# Designing a minibinder against a Faecalibacterium carbohydrate-binding module protein

The target was a glycosyl hydrolase family 98 putative carbohydrate-binding module domain-containing protein from Faecalibacterium, possibly just one of its domains.

Target sequence: MKKIDRRGFLKVLGFAGVACTMTALTGCDESSSAVVGDGSVPLSRLEPLNGKIEWGNITPEDPYGNIYAQGANYSVLRWWIDKSPVEYYVAKKYKRLTFKLNPYKYTGKNSWDYGKIKIYIGDELVKVSPEITQKTTKTVNVEVDITGAEFIKIDPVLTIGETGTSIILWDAKLWP

Starting 63-residue minibinder: MTDAEIAALSEDQAIAVAMAILRAQPDSGGKERIDELLYRYENLHGEESSRRVNKKFARLARQ

Computed backbone of the complex, before any changes:
Amino acid sequence: MKKIDRRGFLKVLGFAGVACTMTALTGCDESSSAVVGDGSVPLSRLEPLNGKIEWGNITPEDPYGNIYAQGANYSVLRWWIDKSPVEYYVAKKYKRLTFKLNPYKYTGKNSWDYGKIKIYIGDELVKVSPEITQKTTKTVNVEVDITGAEFIKIDPVLTIGETGTSIILWDAKLWP
Amino acid sequence: MTDAEIAALSEDQAIAVAMAILRAQPDSGGKERIDELLYRYENLHGEESSRRVNKKFARLARQ
């Protein structure tokens, strides 16, 4: 079983006792001390239901020598690895998801090579980020209203046909 | 690898080098070396060759 069904997941929570498992899955509880000083919860503290983002994986350097690290709250999403949607159970606890995008140093050079992020609430596409290319010089800030969402998906689109583009995802936060 | 060495690689050789790096060092450092190799390969061999290499490497790496 490679993918956890949302309805099956909710049934397991009801069967197995919600309080014991919810803390580990949502990342937003009093016992985890997940809150940072601005009231947000770093996405890197949540355990995804499906898929994976490898936080703090490599030096997040763009083509211009800028490094976008805030501790381990970043991921270089690589076109040959990070192709699967990543799904989180957010339990209606958050109103907003924010994150920042920059091109990775080893992004493809052709003008049509790009990466972008699609955000879903359940199965509904609610946001498509601007395209990130090697010519993108300014950080792209993305904000997504997720009020009332039970599940969200983060879907990296990093391959155009057979050519790949890698991007830096950083400062990803959930806002109660 | 030097630019001269990368320029001398055939498509199959580039794939073999990338797979060898992945097998020898499957951690973040090895994956960064692969990122750099494929990028520099594109610079030295052009887009069409790079697309074929990227496609086949990505398929093998997912296995």

All structures and binding outcomes described here were computed, not measured.

## The third helix against R78 and the Y106 loop

The first step, Y39->H in the binder's third helix, ranked far lower than the starting design. The tyrosine had lain against target Y106, T107 and K109, hydrogen-bonding to the lysine. With histidine, no reliable binding arrangement emerged, perhaps because the smaller, more polar ring could not cover that loop.

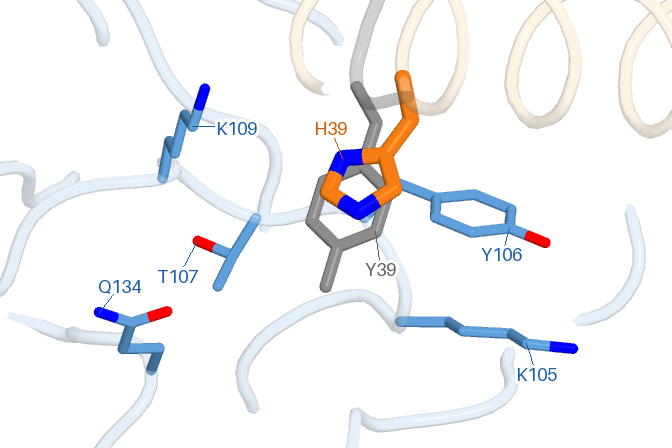
Y39->H near target Y106, T107 and K109, with the old side chain in gray, the new one in orange and target residues in blue. Throughout, dashed lines are the polar contacts of just the one model drawn; only those that persist from model to model count as bonds in the text.

E32->D, in the same helix, ranked higher and was carried forward. The glutamate had rested on target I58, whereas the shorter aspartate formed a salt bridge with target R78, plausibly a better use of its charge. Binder K31 and K55 also gained salt bridges to target E54 and E162, respectively, and binder E42 no longer sat near the like charge of target D113. These changes may have outweighed the packing lost at target T107 and N110.

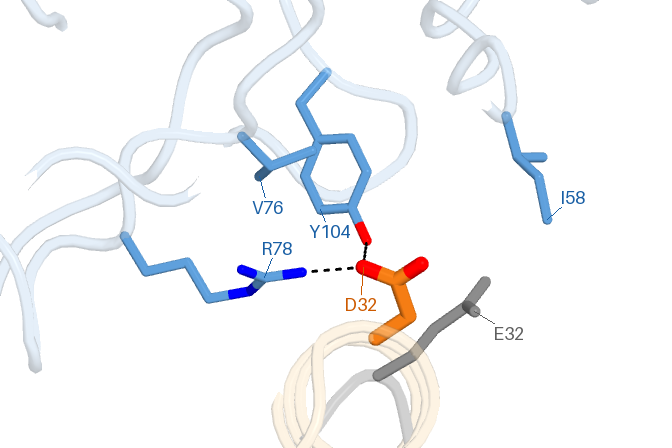
E32->D beside target I58 and R78.

Combining D35->L with Y39->F gave a design that ranked far lower than the best design so far. Binder D35 had formed a salt bridge with target R78, hydrogen-bonded to W80 and touched Y104, while binder Y39 lay on target Y106 and K109. The variant lacked both the carboxylate and the hydroxyl and could not be placed with confidence. Either loss, or both, could have been responsible.

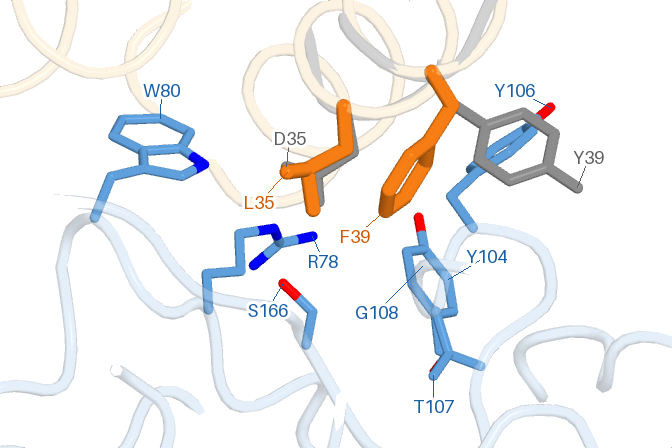
D35->L and Y39->F overlaid on the earlier pose, near target R78, W80 and Y106.

On its own, D35->R also ranked far lower. It put a long, positive side chain where the aspartate had paired with target R78. No dependable pose was found, as might be expected if attraction had turned to repulsion.

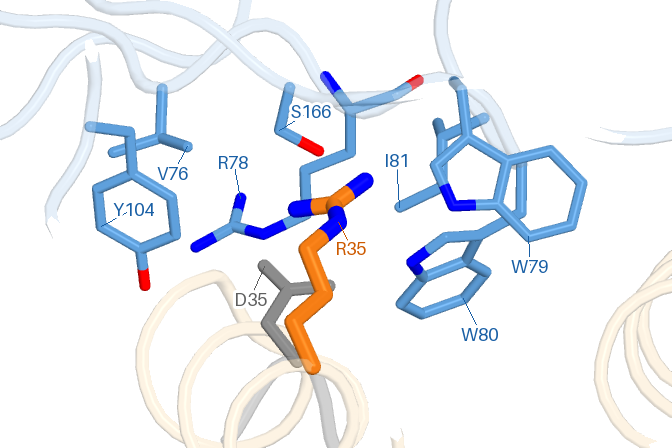
D35->R overlaid on the earlier pose, near target R78, W80 and Y104.

## Target W80 and the neighbouring tyrosines

In the binder's fourth helix, F57->I ranked far lower. The phenylalanine had packed against target W80, which the isoleucine only grazed. New contacts from binder S28 to target N57 and from binder D32 to target I58 did not compensate. Hydrophobicity alone was apparently insufficient without the reach and flat face of the ring.

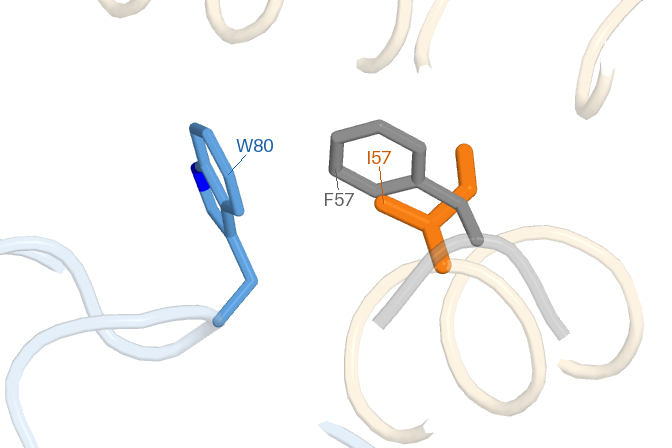
F57->I next to target W80.

The ranking fell far below the best design so far with D35->W, and the model offered no convincing complex. Although target W80 and Y104 made the surroundings aromatic, a bulky indole could neither pair with the charge of target R78 nor accept a hydrogen bond as the aspartate could.

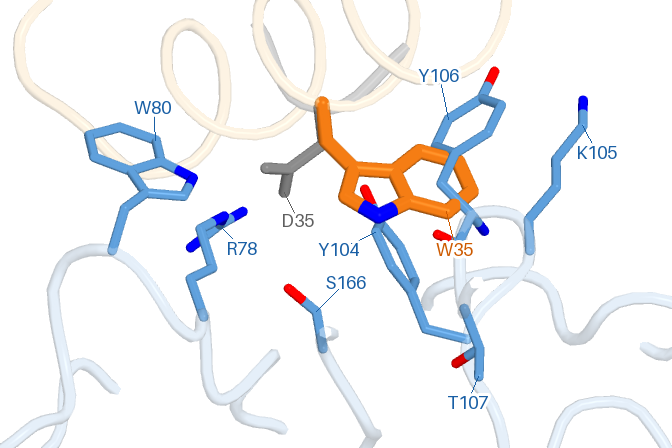
D35->W overlaid on the earlier pose, among target R78, W80, Y104 and Y106.

Y39->S likewise ranked far lower, leaving the binder's position uncertain. Serine kept a hydroxyl but lacked the ring that had rested on target Y106 and K109. Together with the histidine result, this suggested that the loop needed a broad packing surface.

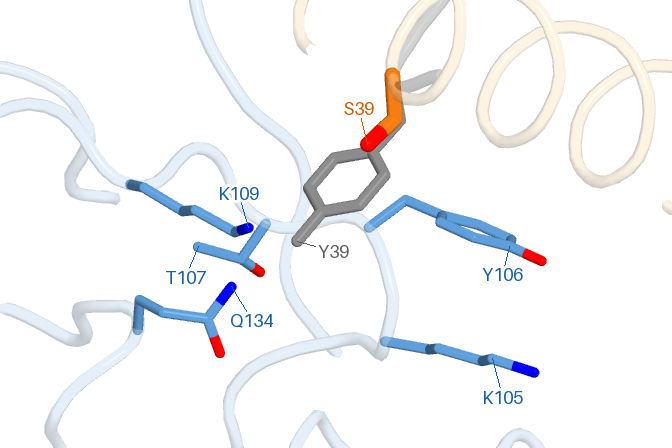
Y39->S overlaid on the earlier pose, beside target Y106 and K109.

## Along the third helix, from target N57 to K109

The next step paired S28->E with E36->K, ranked higher, and became the best design so far. Binder S28 had only brushed target R78. The longer glutamate formed a salt bridge with it and packed against target N57, while binder D32 gave up its own bridge to R78. At binder position 36, lysine rested on target Y106 just as glutamate had. The new contacts pointed to E28 as the likelier contributor, but neither substitution was tested alone.

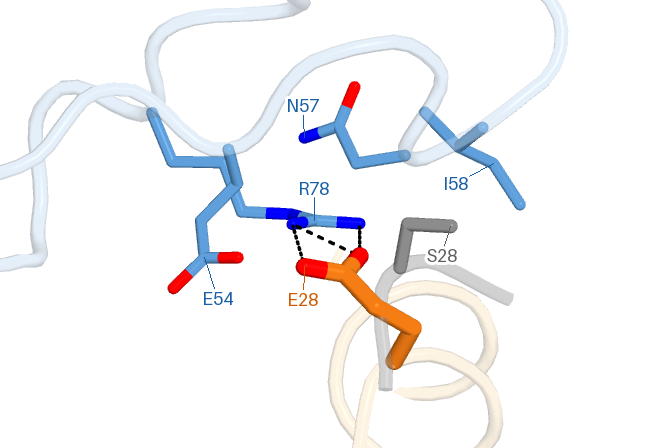
S28->E near target E54, N57, I58 and R78.

With N43->R, the design ranked far lower. The asparagine, late in the third helix, had hydrogen-bonded to target K109, but the arginine found no stable partner. The binder shifted, and its Y39 and E42 lost their hold on K109 too. A positive side chain was probably a poor neighbour for that lysine.

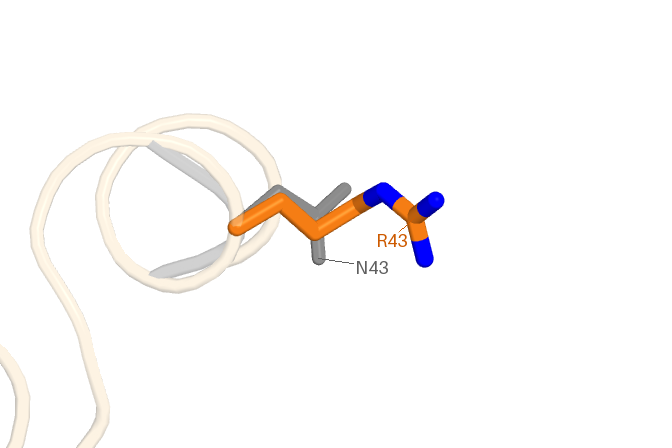
N43->R, with the old binder overlaid on the new pose and no target residue near enough to draw.

Y39->N and R62->H together ranked far lower. Binder Y39 had covered target K105, Y106 and K109, while R62, at the end of the fourth helix, had hydrogen-bonded to the backbone of target W79 and touched D82. The variant had no trustworthy pose. Losing the tyrosine ring fitted the earlier results, though this step could not separate the two effects.

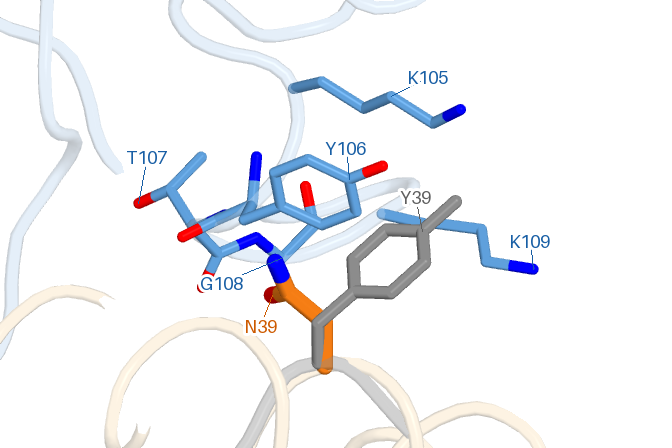
Y39->N overlaid on the earlier pose, against target K105, Y106 and K109.

Another substitution in the middle of the third helix, D35->I, ranked far lower and left the docking unresolved. Isoleucine was much nearer to aspartate in size than tryptophan had been, but it offered neither the salt bridge to target R78 nor the hydrogen bond to W80. Excess bulk thus seemed unlikely to be the whole explanation at this position.

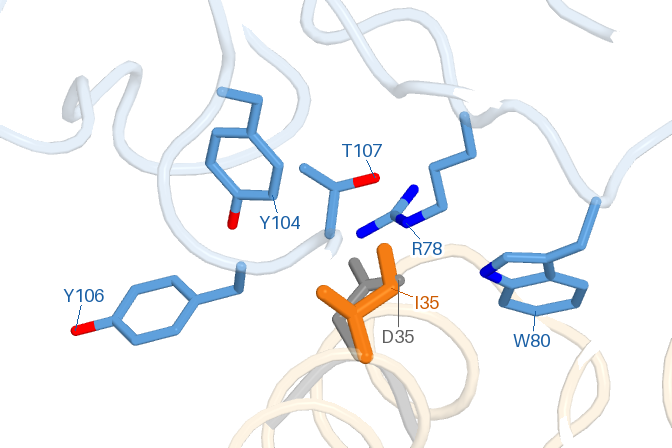
D35->I overlaid on the earlier pose, near target R78 and W80.

A far lower rank followed E28->Q with E42->P, and no credible pose was predicted. Glutamine removed the charge that had paired binder E28 with target R78. Proline replaced a glutamate that had lain on target G108 and K109 and hydrogen-bonded to the K109 backbone, and it may also have distorted the helix. Their separate costs remained unknown.

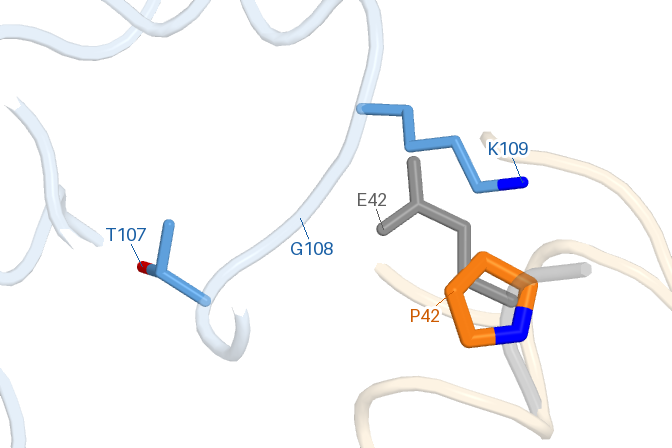
E42->P overlaid on the earlier pose, beside target T107, G108 and K109.

## Around target W79 and W80

I34->Y ranked far lower than the best design so far. From the third helix, the isoleucine had packed against target W80, as did binder L22, K31 and F57. The tyrosine variant had no well-defined placement, possibly because its larger ring crowded the space around the tryptophan.

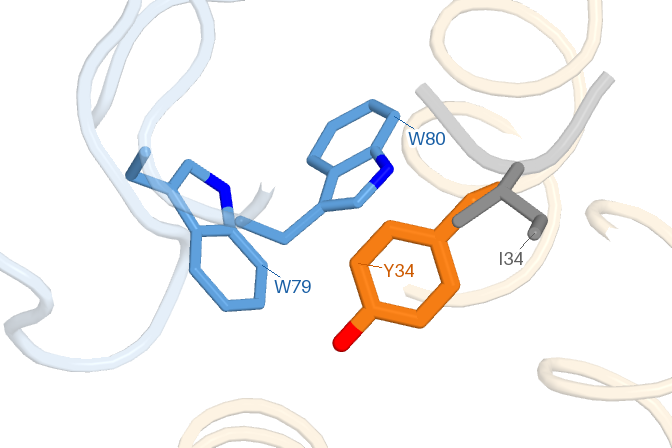
I34->Y next to target W79 and W80.

The substitution D35->N ranked far lower as well, again without a reliable complex. Asparagine kept nearly the shape of aspartate and could in principle still hydrogen-bond to target W80, but it could not form the salt bridge with R78. This was the clearest sign that the negative charge itself mattered.

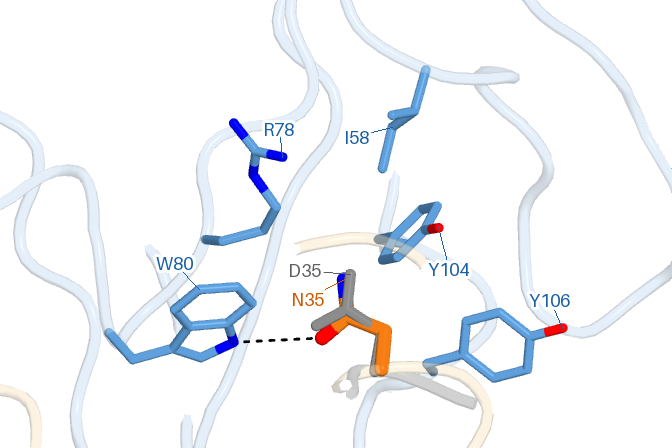
D35->N near target R78, W80 and Y104.

On the fourth helix, N54->D ranked far lower. The asparagine had rested against target W79, whereas the aspartate made no lasting contact and the binder moved. A carboxylate is costly to shield from water, which may have made it a worse neighbour for the indole than a neutral amide.

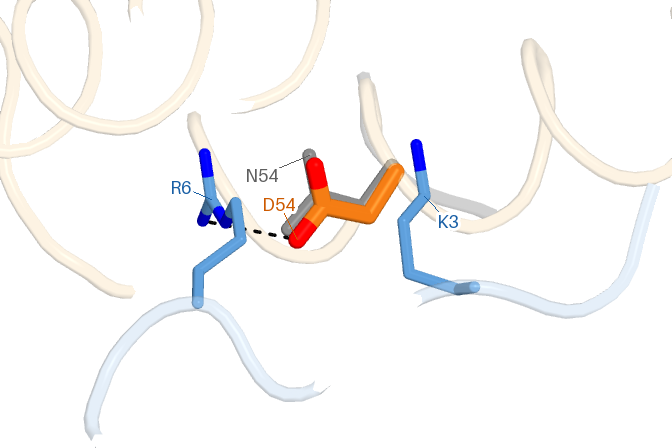
N54->D, with the old binder overlaid on the new pose and target K3 and R6 drawn.

Making the substitution F57->K sent the design far lower in rank. Where the phenylalanine had met target W80, the lysine had no consistent contact, and the binder adopted a different pose. Lysine can lie against an indole, but here, like isoleucine, it apparently could not replace the aromatic ring.

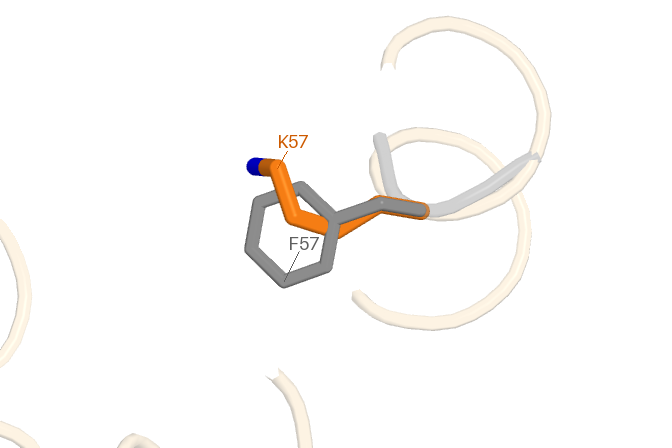
F57->K, with the old binder overlaid on the new pose and no target residue within drawing range.

R62->H by itself ranked lower. The arginine's hydrogen bond to the backbone of target W79 and its contact with D82 gave way to a histidine bond to the W80 backbone and packing on K83. A shorter, mostly neutral side chain may have been less suited to the acidic D82. This milder drop suggested that Y39->N accounted for much of the loss when the two were combined.

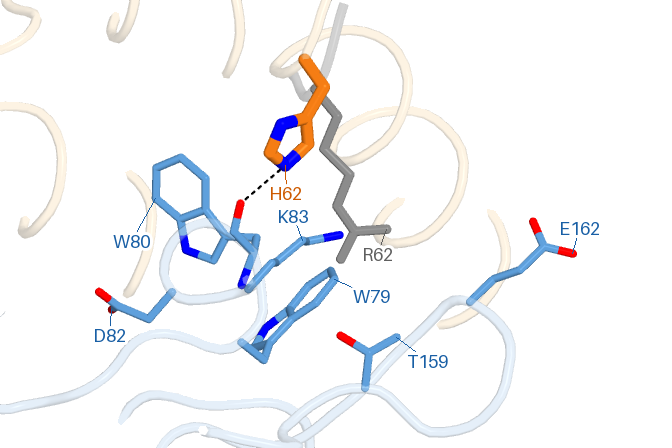
R62->H among target W79, W80, D82 and K83.

## The interface as a whole

The best design overall carried S28->E, E32->D and E36->K. It ranked far higher than the starting design, and its interface was predicted with confidence.

Final sequence: MTDAEIAALSEDQAIAVAMAILRAQPDEGGKDRIDKLLYRYENLHGEESSRRVNKKFARLARQ

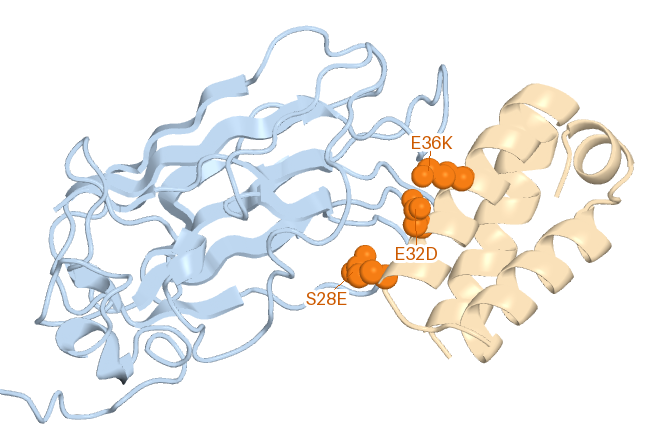
The whole final complex, with the target in pale blue, the binder in pale orange and side chains that differ from the start as orange spheres.

The predictions favored acidic side chains facing target R78. Chief among them was binder D35, which also hydrogen-bonded to target W80, and for which no neutral, hydrophobic or positive replacement tried was tolerated. Aspartate was preferred to glutamate at binder position 32, although it ended up against target I58 once E28 was bridging to R78. E28 and K36 were supported only as a pair.

Around target W80, the models favored the aromatic ring of binder F57 and the compact hydrophobic I34, with L22 and K31 completing the packing. Beside target W79 they preferred a neutral asparagine at binder position 54 and, less strongly, arginine at 62. Along the target loop from K105 to K109, they favored the broad ring of binder Y39 and the neutral hydrogen bond of N43, with E42 reaching the backbone.

By these predictions, the changes to avoid were removing the charge at binder position 35, shrinking Y39, giving up the ring at 57, enlarging I34, and placing an acid against target W79 or an arginine beside target K109.